Side-chain recognition between a nanobody and an MSMEG_0570 family protein

The nanobody covered a patch of helix, strand and loop on its target, an MSMEG_0570 family nitrogen starvation response protein from Alphaproteobacteria. The surface offered small and aliphatic side chains, several polar ones, and backbone groups available for hydrogen bonding. All structures and changes in binding described here were predicted, not measured.

The target sequence: MPEVRFTIRWPDGTRRDCYSPSTVIREHLVSGAVLPLPVFLATIRTGLGAASRRVEERYGRPCGIVARELAEIESTARRQSAEGHVTVESLS

The starting nanobody, numbered sequentially rather than by an antibody scheme: QLQLVESGGGLVQAGGSMRLSCAASGSVIGSLIGWHRQAPGKQRELVAAIWRLAAVYDDSVKGRFTISRDNTKNTVYLQMNSLKVEDTAVYYCARRHVLRGFEDYWGQGTQVTVSS

Computed backbone of the complex, before any changes:
């Protein structure tokens, strides 16, 4: 499966390098987007969920990498300002 | 300039349903579109937003309201079910500028009144 890497900047200014196991994530994210935190979370849940389903369809088992990515993203998001924005800085 | 026109508001009894439309003068593909509401004496608040394939909802409307988009009609909808008196407000649609992070176009609003 072609993979995609993308970098986000959290409201507090810190960055995270993120991973998708499928190019389907490109249907959900746009490089340069500045999204309210709730919109970003809805977007990433939907996009990585789609990527996980694509992998599961191909290989017959759930993608543990997506589960870990989402858990880490969700954990960090809980420490961010609810009024903040997430920037999608790059998308390979 | 993008123009947004809301329609579909009116009077409805509590427990009823209503669908609002936000017609845009140009393409809404790739736009972050949100529905906001403002009750008398209160601040305008986000109700729901749609961005690409994702939607977000205020906790007060989750499970009752659904936002959707028809790209062929350049229109965003808000389906409101199980309406409550506290849903009474003027409803506005707006485009959020994705690169700047603030709303740059607003409709004129449509009144929704929910009677008990």
């Amino acid at each position: 499966m072609p993979e995609v890497r993308f970098t986000i900047r959290w409201p507090d200014g810190t960055r995270r390098d993120c991973y998708s196991p499928s190019t389907v994530i490109r249907e959900h994210l746009v490089s340069g987007a500045v999204l309210p935190l709730p919109v970003f979370l809805a977007t990433i849940r939907t996009g990585l969920g789609a990527a996980s389903r694509r992998v599961e369809e191909r290989y017959g088992r759930p993608c543990g990498i997506v589960a870990r990515e989402l858990a880490e993203i969700e954990s960090t998001a809980r420490r961010q300002s609810a009024e903040g924005h997430v920037t999608v800085e790059s998308l390979s | 300039q993008l123009q947004l026109v809301e329609s579909g508001g009116g009077l409805v009894q509590a427990g009823g349903s209503m669908r609002l439309s936000c017609a845009a003068s140009g393409s809404v593909i790739g736009s972050l579109i949100g529905w906001h509401r403002q009750a008398p004496g209160k601040q305008r608040e986000l109700v729901a937003a749609i961005w690409r394939l994702a939607a977000v909802y205020d906790d007060s409307v989750k499970g009752r309201f659904t936002i959707s988009r028809d790209n062929t009609k350049n229109t965003v909808y808000l389906q409101m079910n199980s309406l409550k008196v506290e849903d009474t407000a003027v409803y506005y649609c707006a485009r959020r500028h994705v690169l700047r992070g603030f709303e740059d176009y607003w409709g004129q609003g449509t009144q929704v009144t929910v009677s008990s």

Each design was compared with the best one so far, called the working design, which at first was the starting nanobody.

The predicted affinity of the G101M variant came out about even with the start. Glycine in CDR3 had only grazed target V34, and methionine found no lasting contact, so the replacement was not kept.

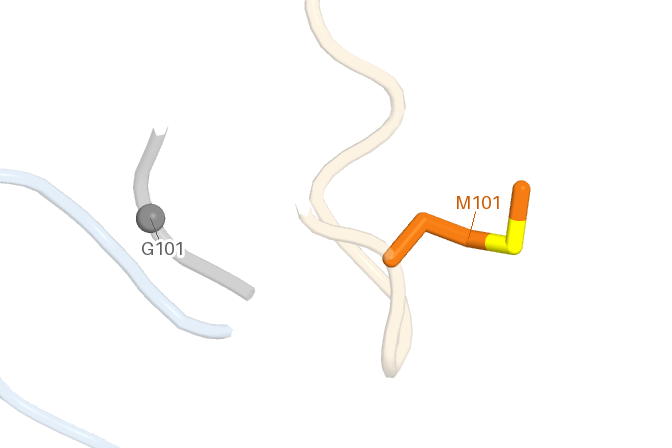
G101M, with no target residue near enough to draw; close-ups show old side chains in gray, new ones in orange and target residues in blue. Only one of the repeated predictions is pictured each time, with dashes for its possible hydrogen bonds; the text counts only contacts that most of the models share.

For R52T+A54W+V98I+L99Y, the prediction was a large setback. In CDR2, R52 had met target E27 and H28, and A54 target A42 and T43. In CDR3, V98 and L99 had lain along target G32 to L35. The altered nanobody could not be placed reliably, and no single replacement could be blamed.

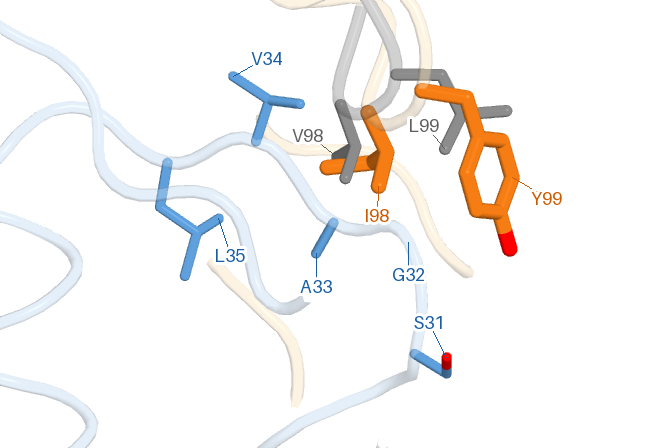
V98I and L99Y beside target S31 to L35.

Introducing W51Y was expected to tighten binding, and it became the working design. The CDR2 tryptophan had rested on target V30, L35, V39 and T43, and tyrosine kept all but V30. The smaller ring may have fitted this largely nonpolar site more easily in that setting.

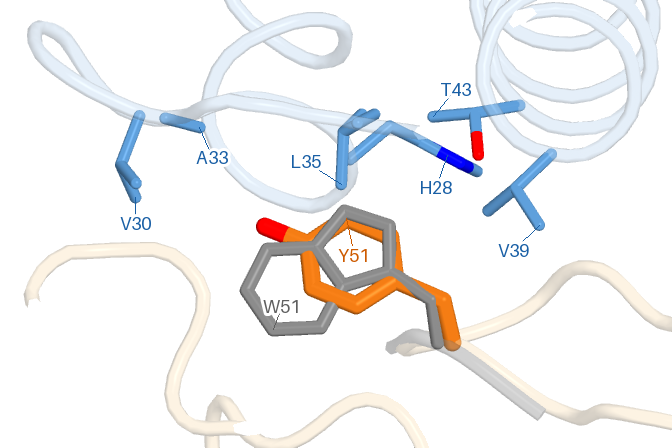
W51Y among target V30, L35, V39 and T43.

In computed affinity, F102R came out level with the working design and was set aside. Neither CDR3 side chain held a steady contact. Elsewhere, binder R52 lost its hydrogen bond to the backbone of target E27, and binder V56 shifted from target V39 to P38.

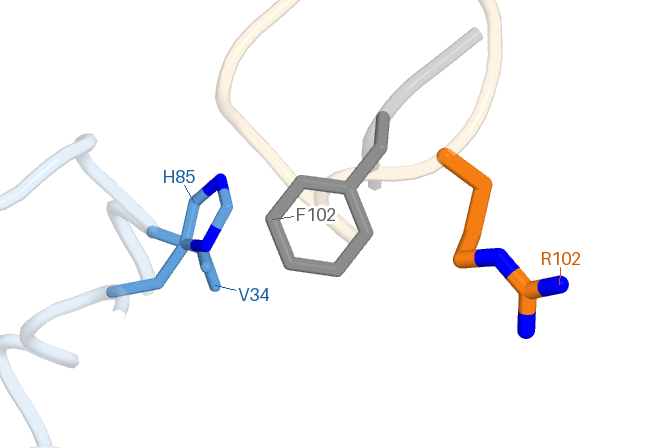
F102R near target V34 and H85.

Y51F was modelled as a neutral change, and tyrosine stayed. Phenylalanine covered the same target residues, L35, V39 and T43, suggesting that the ring mattered more than the hydroxyl. Binder R52 also gained a hydrogen bond to the backbone of target R26.

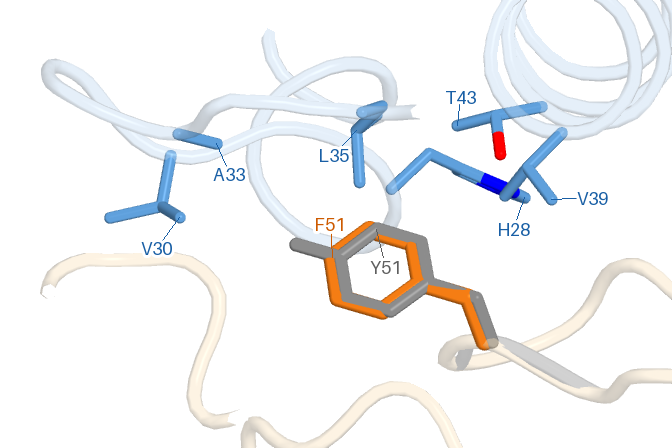
Y51F against target L35, V39 and T43.

Introducing Y51I was predicted to weaken binding greatly. Tyrosine had spanned target L35, V39 and T43, whereas isoleucine gave no dependable model of the complex. Hydrophobicity alone seemed insufficient, perhaps because a short, branched side chain lacks the broad face of a ring.

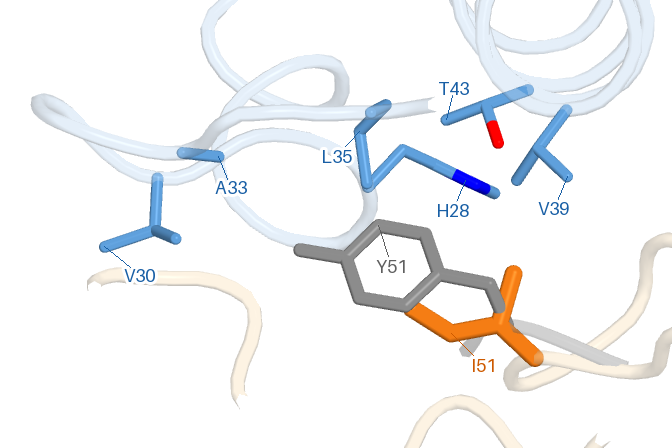
Y51I with target L35, V39 and T43.

The R52Q variant fell behind the working design in predicted affinity. Glutamine still lay against target H28 but lacked arginine's hydrogen bond to the E27 backbone. Arginine's reach and positive charge may have suited this helix end better.

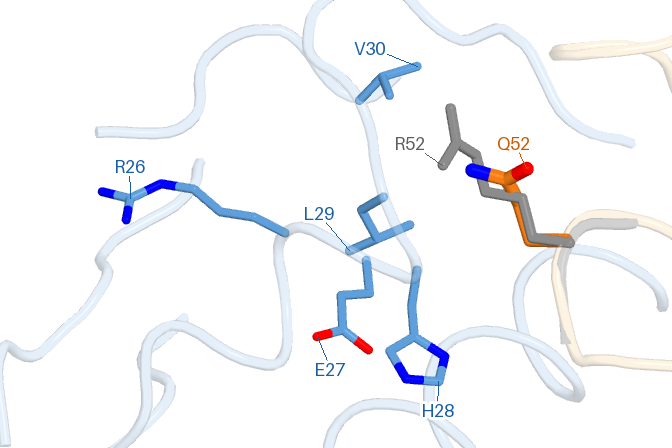
R52Q beside target E27 and H28.

V28I+S31N+Y51W+F102I amounted to a computed setback. Binder positions 28 and 31 in CDR1 and 102 in CDR3 had no stable contact before or after. Tryptophan regained target V30, while binder V56 lost target V39. The result agreed with the earlier preference for tyrosine, without isolating it.

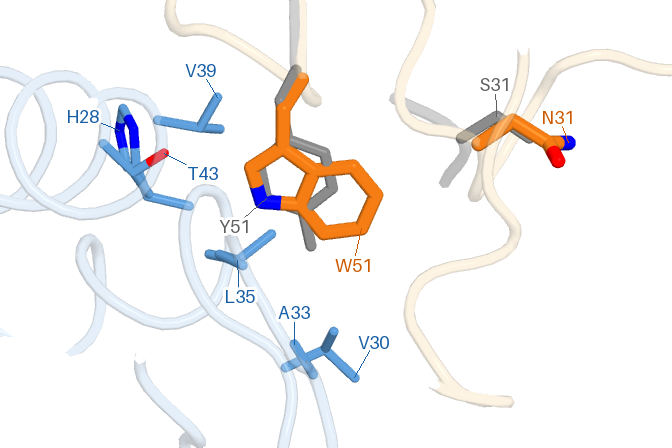
Y51W and S31N with target V30, L35, V39 and T43.

Adding V98T was expected to leave binding much the same, and valine was retained. It had packed against target A33 and L35 and formed a backbone-to-backbone hydrogen bond with V34. The more polar threonine only brushed this strand, and binder R96 lost its hydrogen bond to target H85. The contacts did not explain why these losses were tolerated.

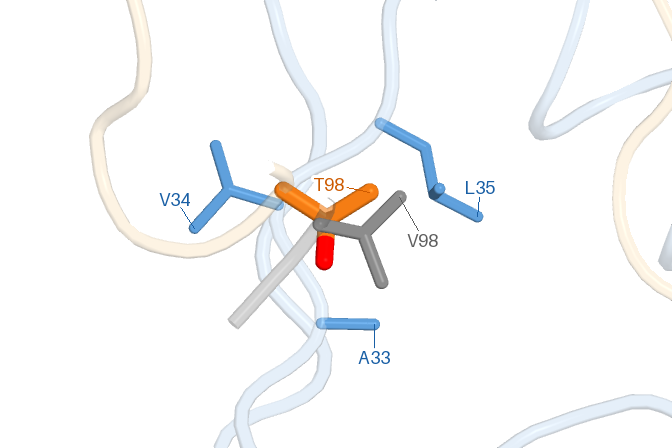
V98T along target A33, V34 and L35.

The modelled affinity of R52W+L53S+A54T+L99I came out far behind. Binder R52 and L53 had lain against target H28, A54 against target A42 and T43, and L99 against target G32. With neighboring CDR2 side chains changed in size and polarity all at once, no trustworthy arrangement emerged, and the cause remained unresolved.

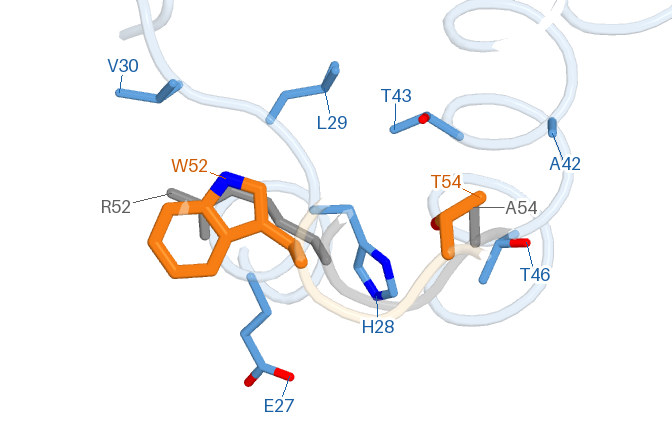
A54T and R52W with target E27, H28, A42 and T43.

L99F was a predicted improvement and joined Y51 in the working design. Leucine had touched only target G32 in this background, while phenylalanine reached V30, G32 and A33. Its flat ring probably made better use of the shallow surface left by glycine and alanine.

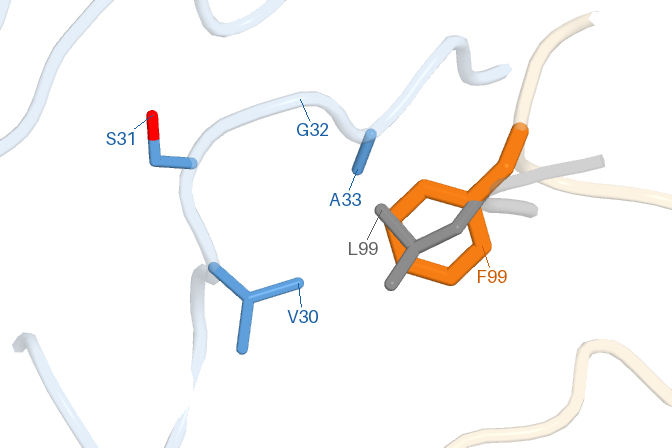
L99F beside target V30, G32 and A33.

Adding A54I was expected to make binding much weaker. Isoleucine kept alanine's contacts with target A42 and T43 and extended to T46. However, binder Y51 lost target T43, and binder R52 and L53 both lost target H28. The extra bulk appeared to wedge CDR2 away from the surface.

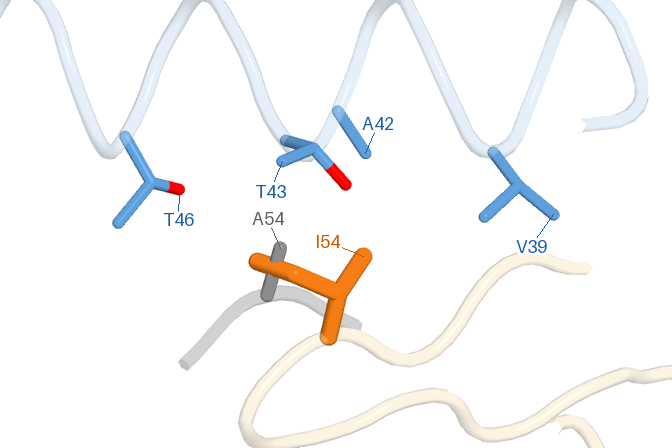
A54I against target A42, T43 and T46.

In predicted affinity, Y51H+R52N+A54M+V56T trailed the working design by a wide margin. The original CDR2 residues had covered target H28, L35 and the helix face from P38 to T43, and their replacements yielded no reliable placement. Crowding at position 54 and greater polarity at 51 were plausible causes, but could not be separated from the other changes.

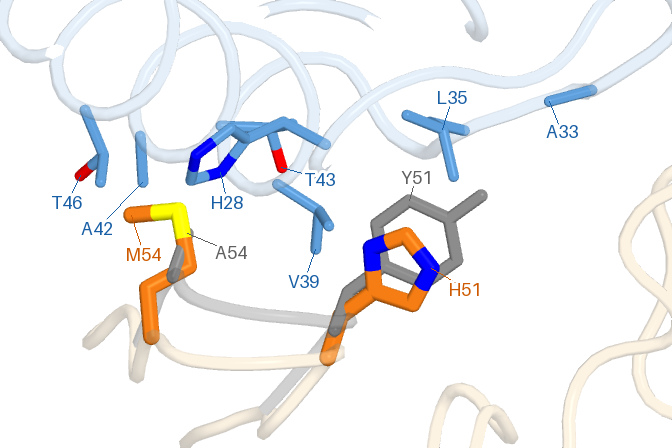
Y51H and A54M with target L35, V39, A42 and T43.

The forecast for R52L+A54N+H97V+F99Q was a severe setback. Leucine preserved the contact with target H28, and asparagine added a hydrogen bond to target T46. In CDR3, position 97 lost its faint touch on target V34, and glutamine kept only target G32 of the ring's partners. The new bond presumably could not offset lost packing or added bulk.

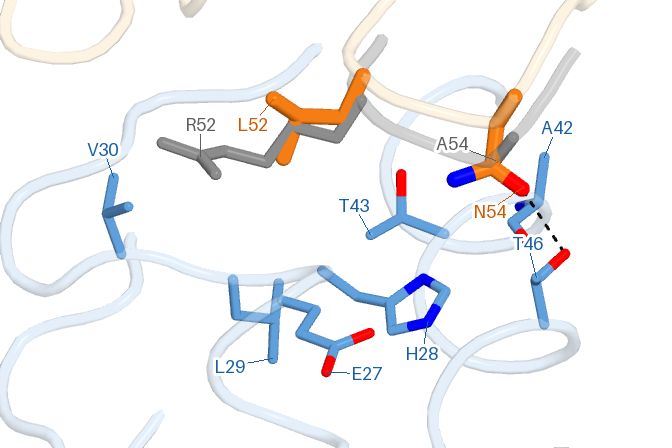
A54N and R52L with target H28, A42, T43 and T46.

Introducing L32V+Y51N+R52H+L53S was predicted to loosen binding sharply. Hydrogen bonds formed from binder N51 to target T43, from H52 to the backbone of target E27 and H28, and from S53 to target H28. Yet position 51 gave up target L35 and V39, the shortened CDR1 residue 32 lost target P36, and binder A54 lost target T43. Polar groups must shed water to pair, so the new bonds were probably poor compensation for nonpolar packing.

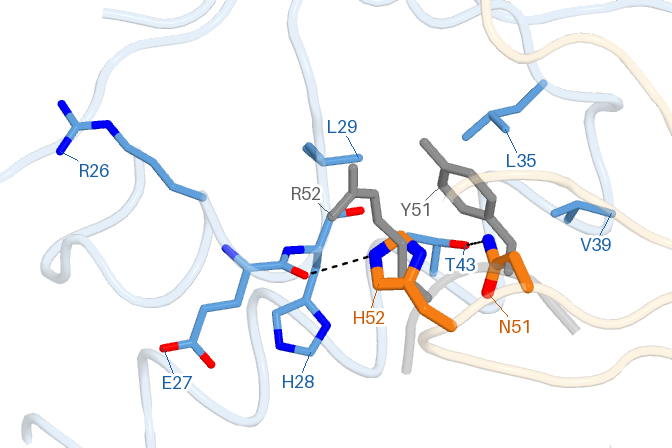
Y51N and R52H with target E27, H28, L35, V39 and T43.

The computed affinity of Y51W alone came out far behind the working design. Tryptophan picked up target V30 and A33 but left V39, and binder R52 lost target H28. Since binder F99 also used target V30 and A33, the two large rings may have competed for space.

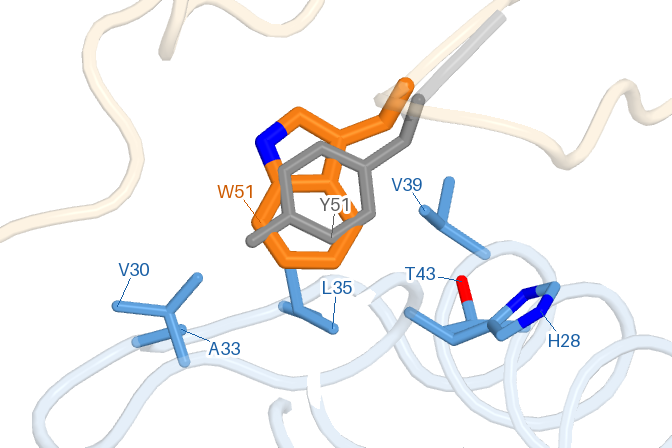
Y51W among target V30, A33, L35, V39 and T43.

Y51V+V56S+H97E+F99H was modelled as a major setback. It replaced the ring on target L35, V39 and T43, the valine on target P38, the histidine near target V34 and the phenylalanine over target G32. No credible complex resulted, so the loss of hydrophobic surface was only a likely explanation.

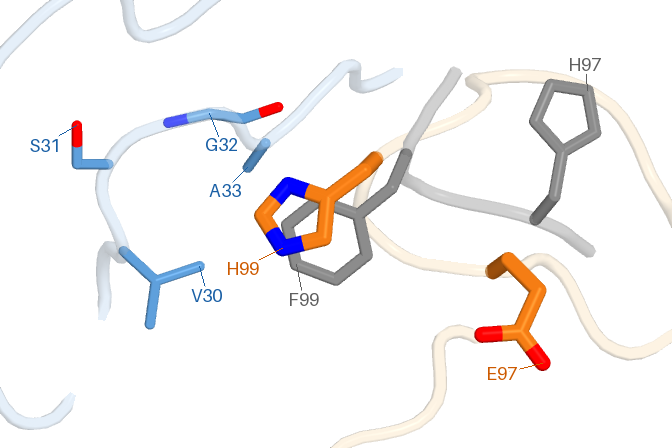
F99H and H97E with target V30 to A33.

Adding G30L was expected to weaken binding. Neither glycine nor leucine at this CDR1 position engaged the target steadily, and the contacts offered no reason for the decline.

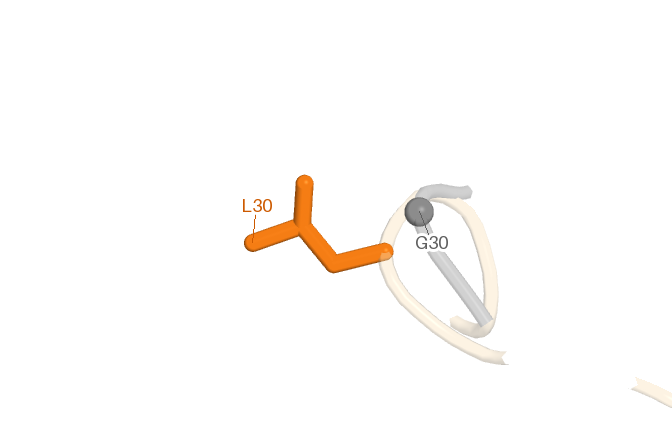
G30L, with no target residue close enough to be shown.

The predicted affinity of G30L+Y51W+F99L+D104Y came out ahead, making it the working design. Binder L30 now reached target V30. W51 kept tyrosine's partners, added target V30 and hydrogen-bonded to the backbone of target H28. L99 released target V30 while holding G32 and A33, perhaps making room for the others. Position 104 in CDR3 had no steady contact either way, but binder F102 settled against target V34 and H85, and binder R96 bonded to the V34 backbone. Replacements that had been unfavorable singly thus belonged to a favorable combination, in which none could take sole credit.

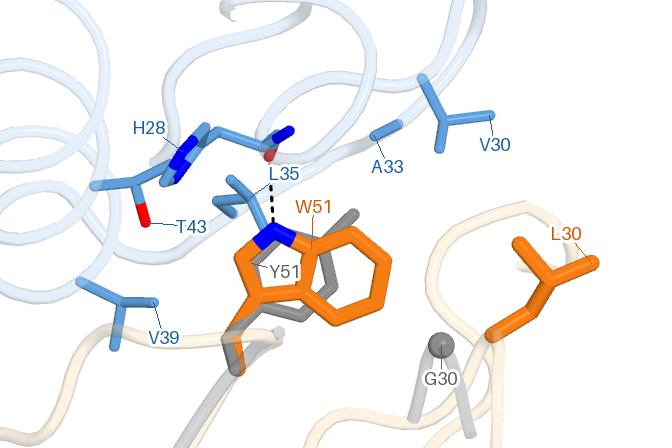
Y51W and G30L with target H28, V30, L35, V39 and T43.

This design was the best overall, with a confidently modelled interface and predicted binding far better than that of the start, from which it differed only by G30L+D104Y.

Its sequence: QLQLVESGGGLVQAGGSMRLSCAASGSVILSLIGWHRQAPGKQRELVAAIWRLAAVYDDSVKGRFTISRDNTKNTVYLQMNSLKVEDTAVYYCARRHVLRGFEYYWGQGTQVTVSS

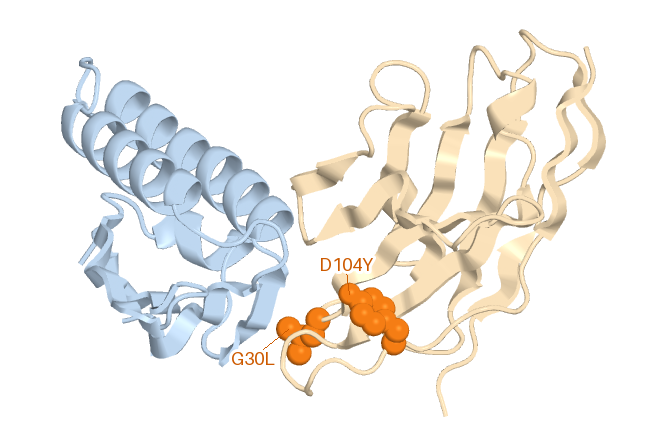
The final complex, with the target in pale blue, the nanobody in pale orange and the side chains of G30L and D104Y as orange spheres.

Taken together, the predictions favored an aromatic ring at binder position 51 over target L35, V39 and T43, and a small alanine at 54 against the helix. Around them, arginine was preferred to glutamine at 52, while nonpolar L32, L53 and V56 covered target P36, H28 and P38, respectively. Binder R96, V98 and F102 followed the target strand around V34, although threonine was tolerated at 98, and position 99 suited leucine or phenylalanine.

The side chains around target V30 were best chosen as a set: binder Y51 with F99 or, better still, W51 with L99 in the presence of L30 and Y104. The predictions disfavored pairing W51 with F99, adding bulk at 54, removing the ring at 51, and trading nonpolar packing for hydrogen bonds.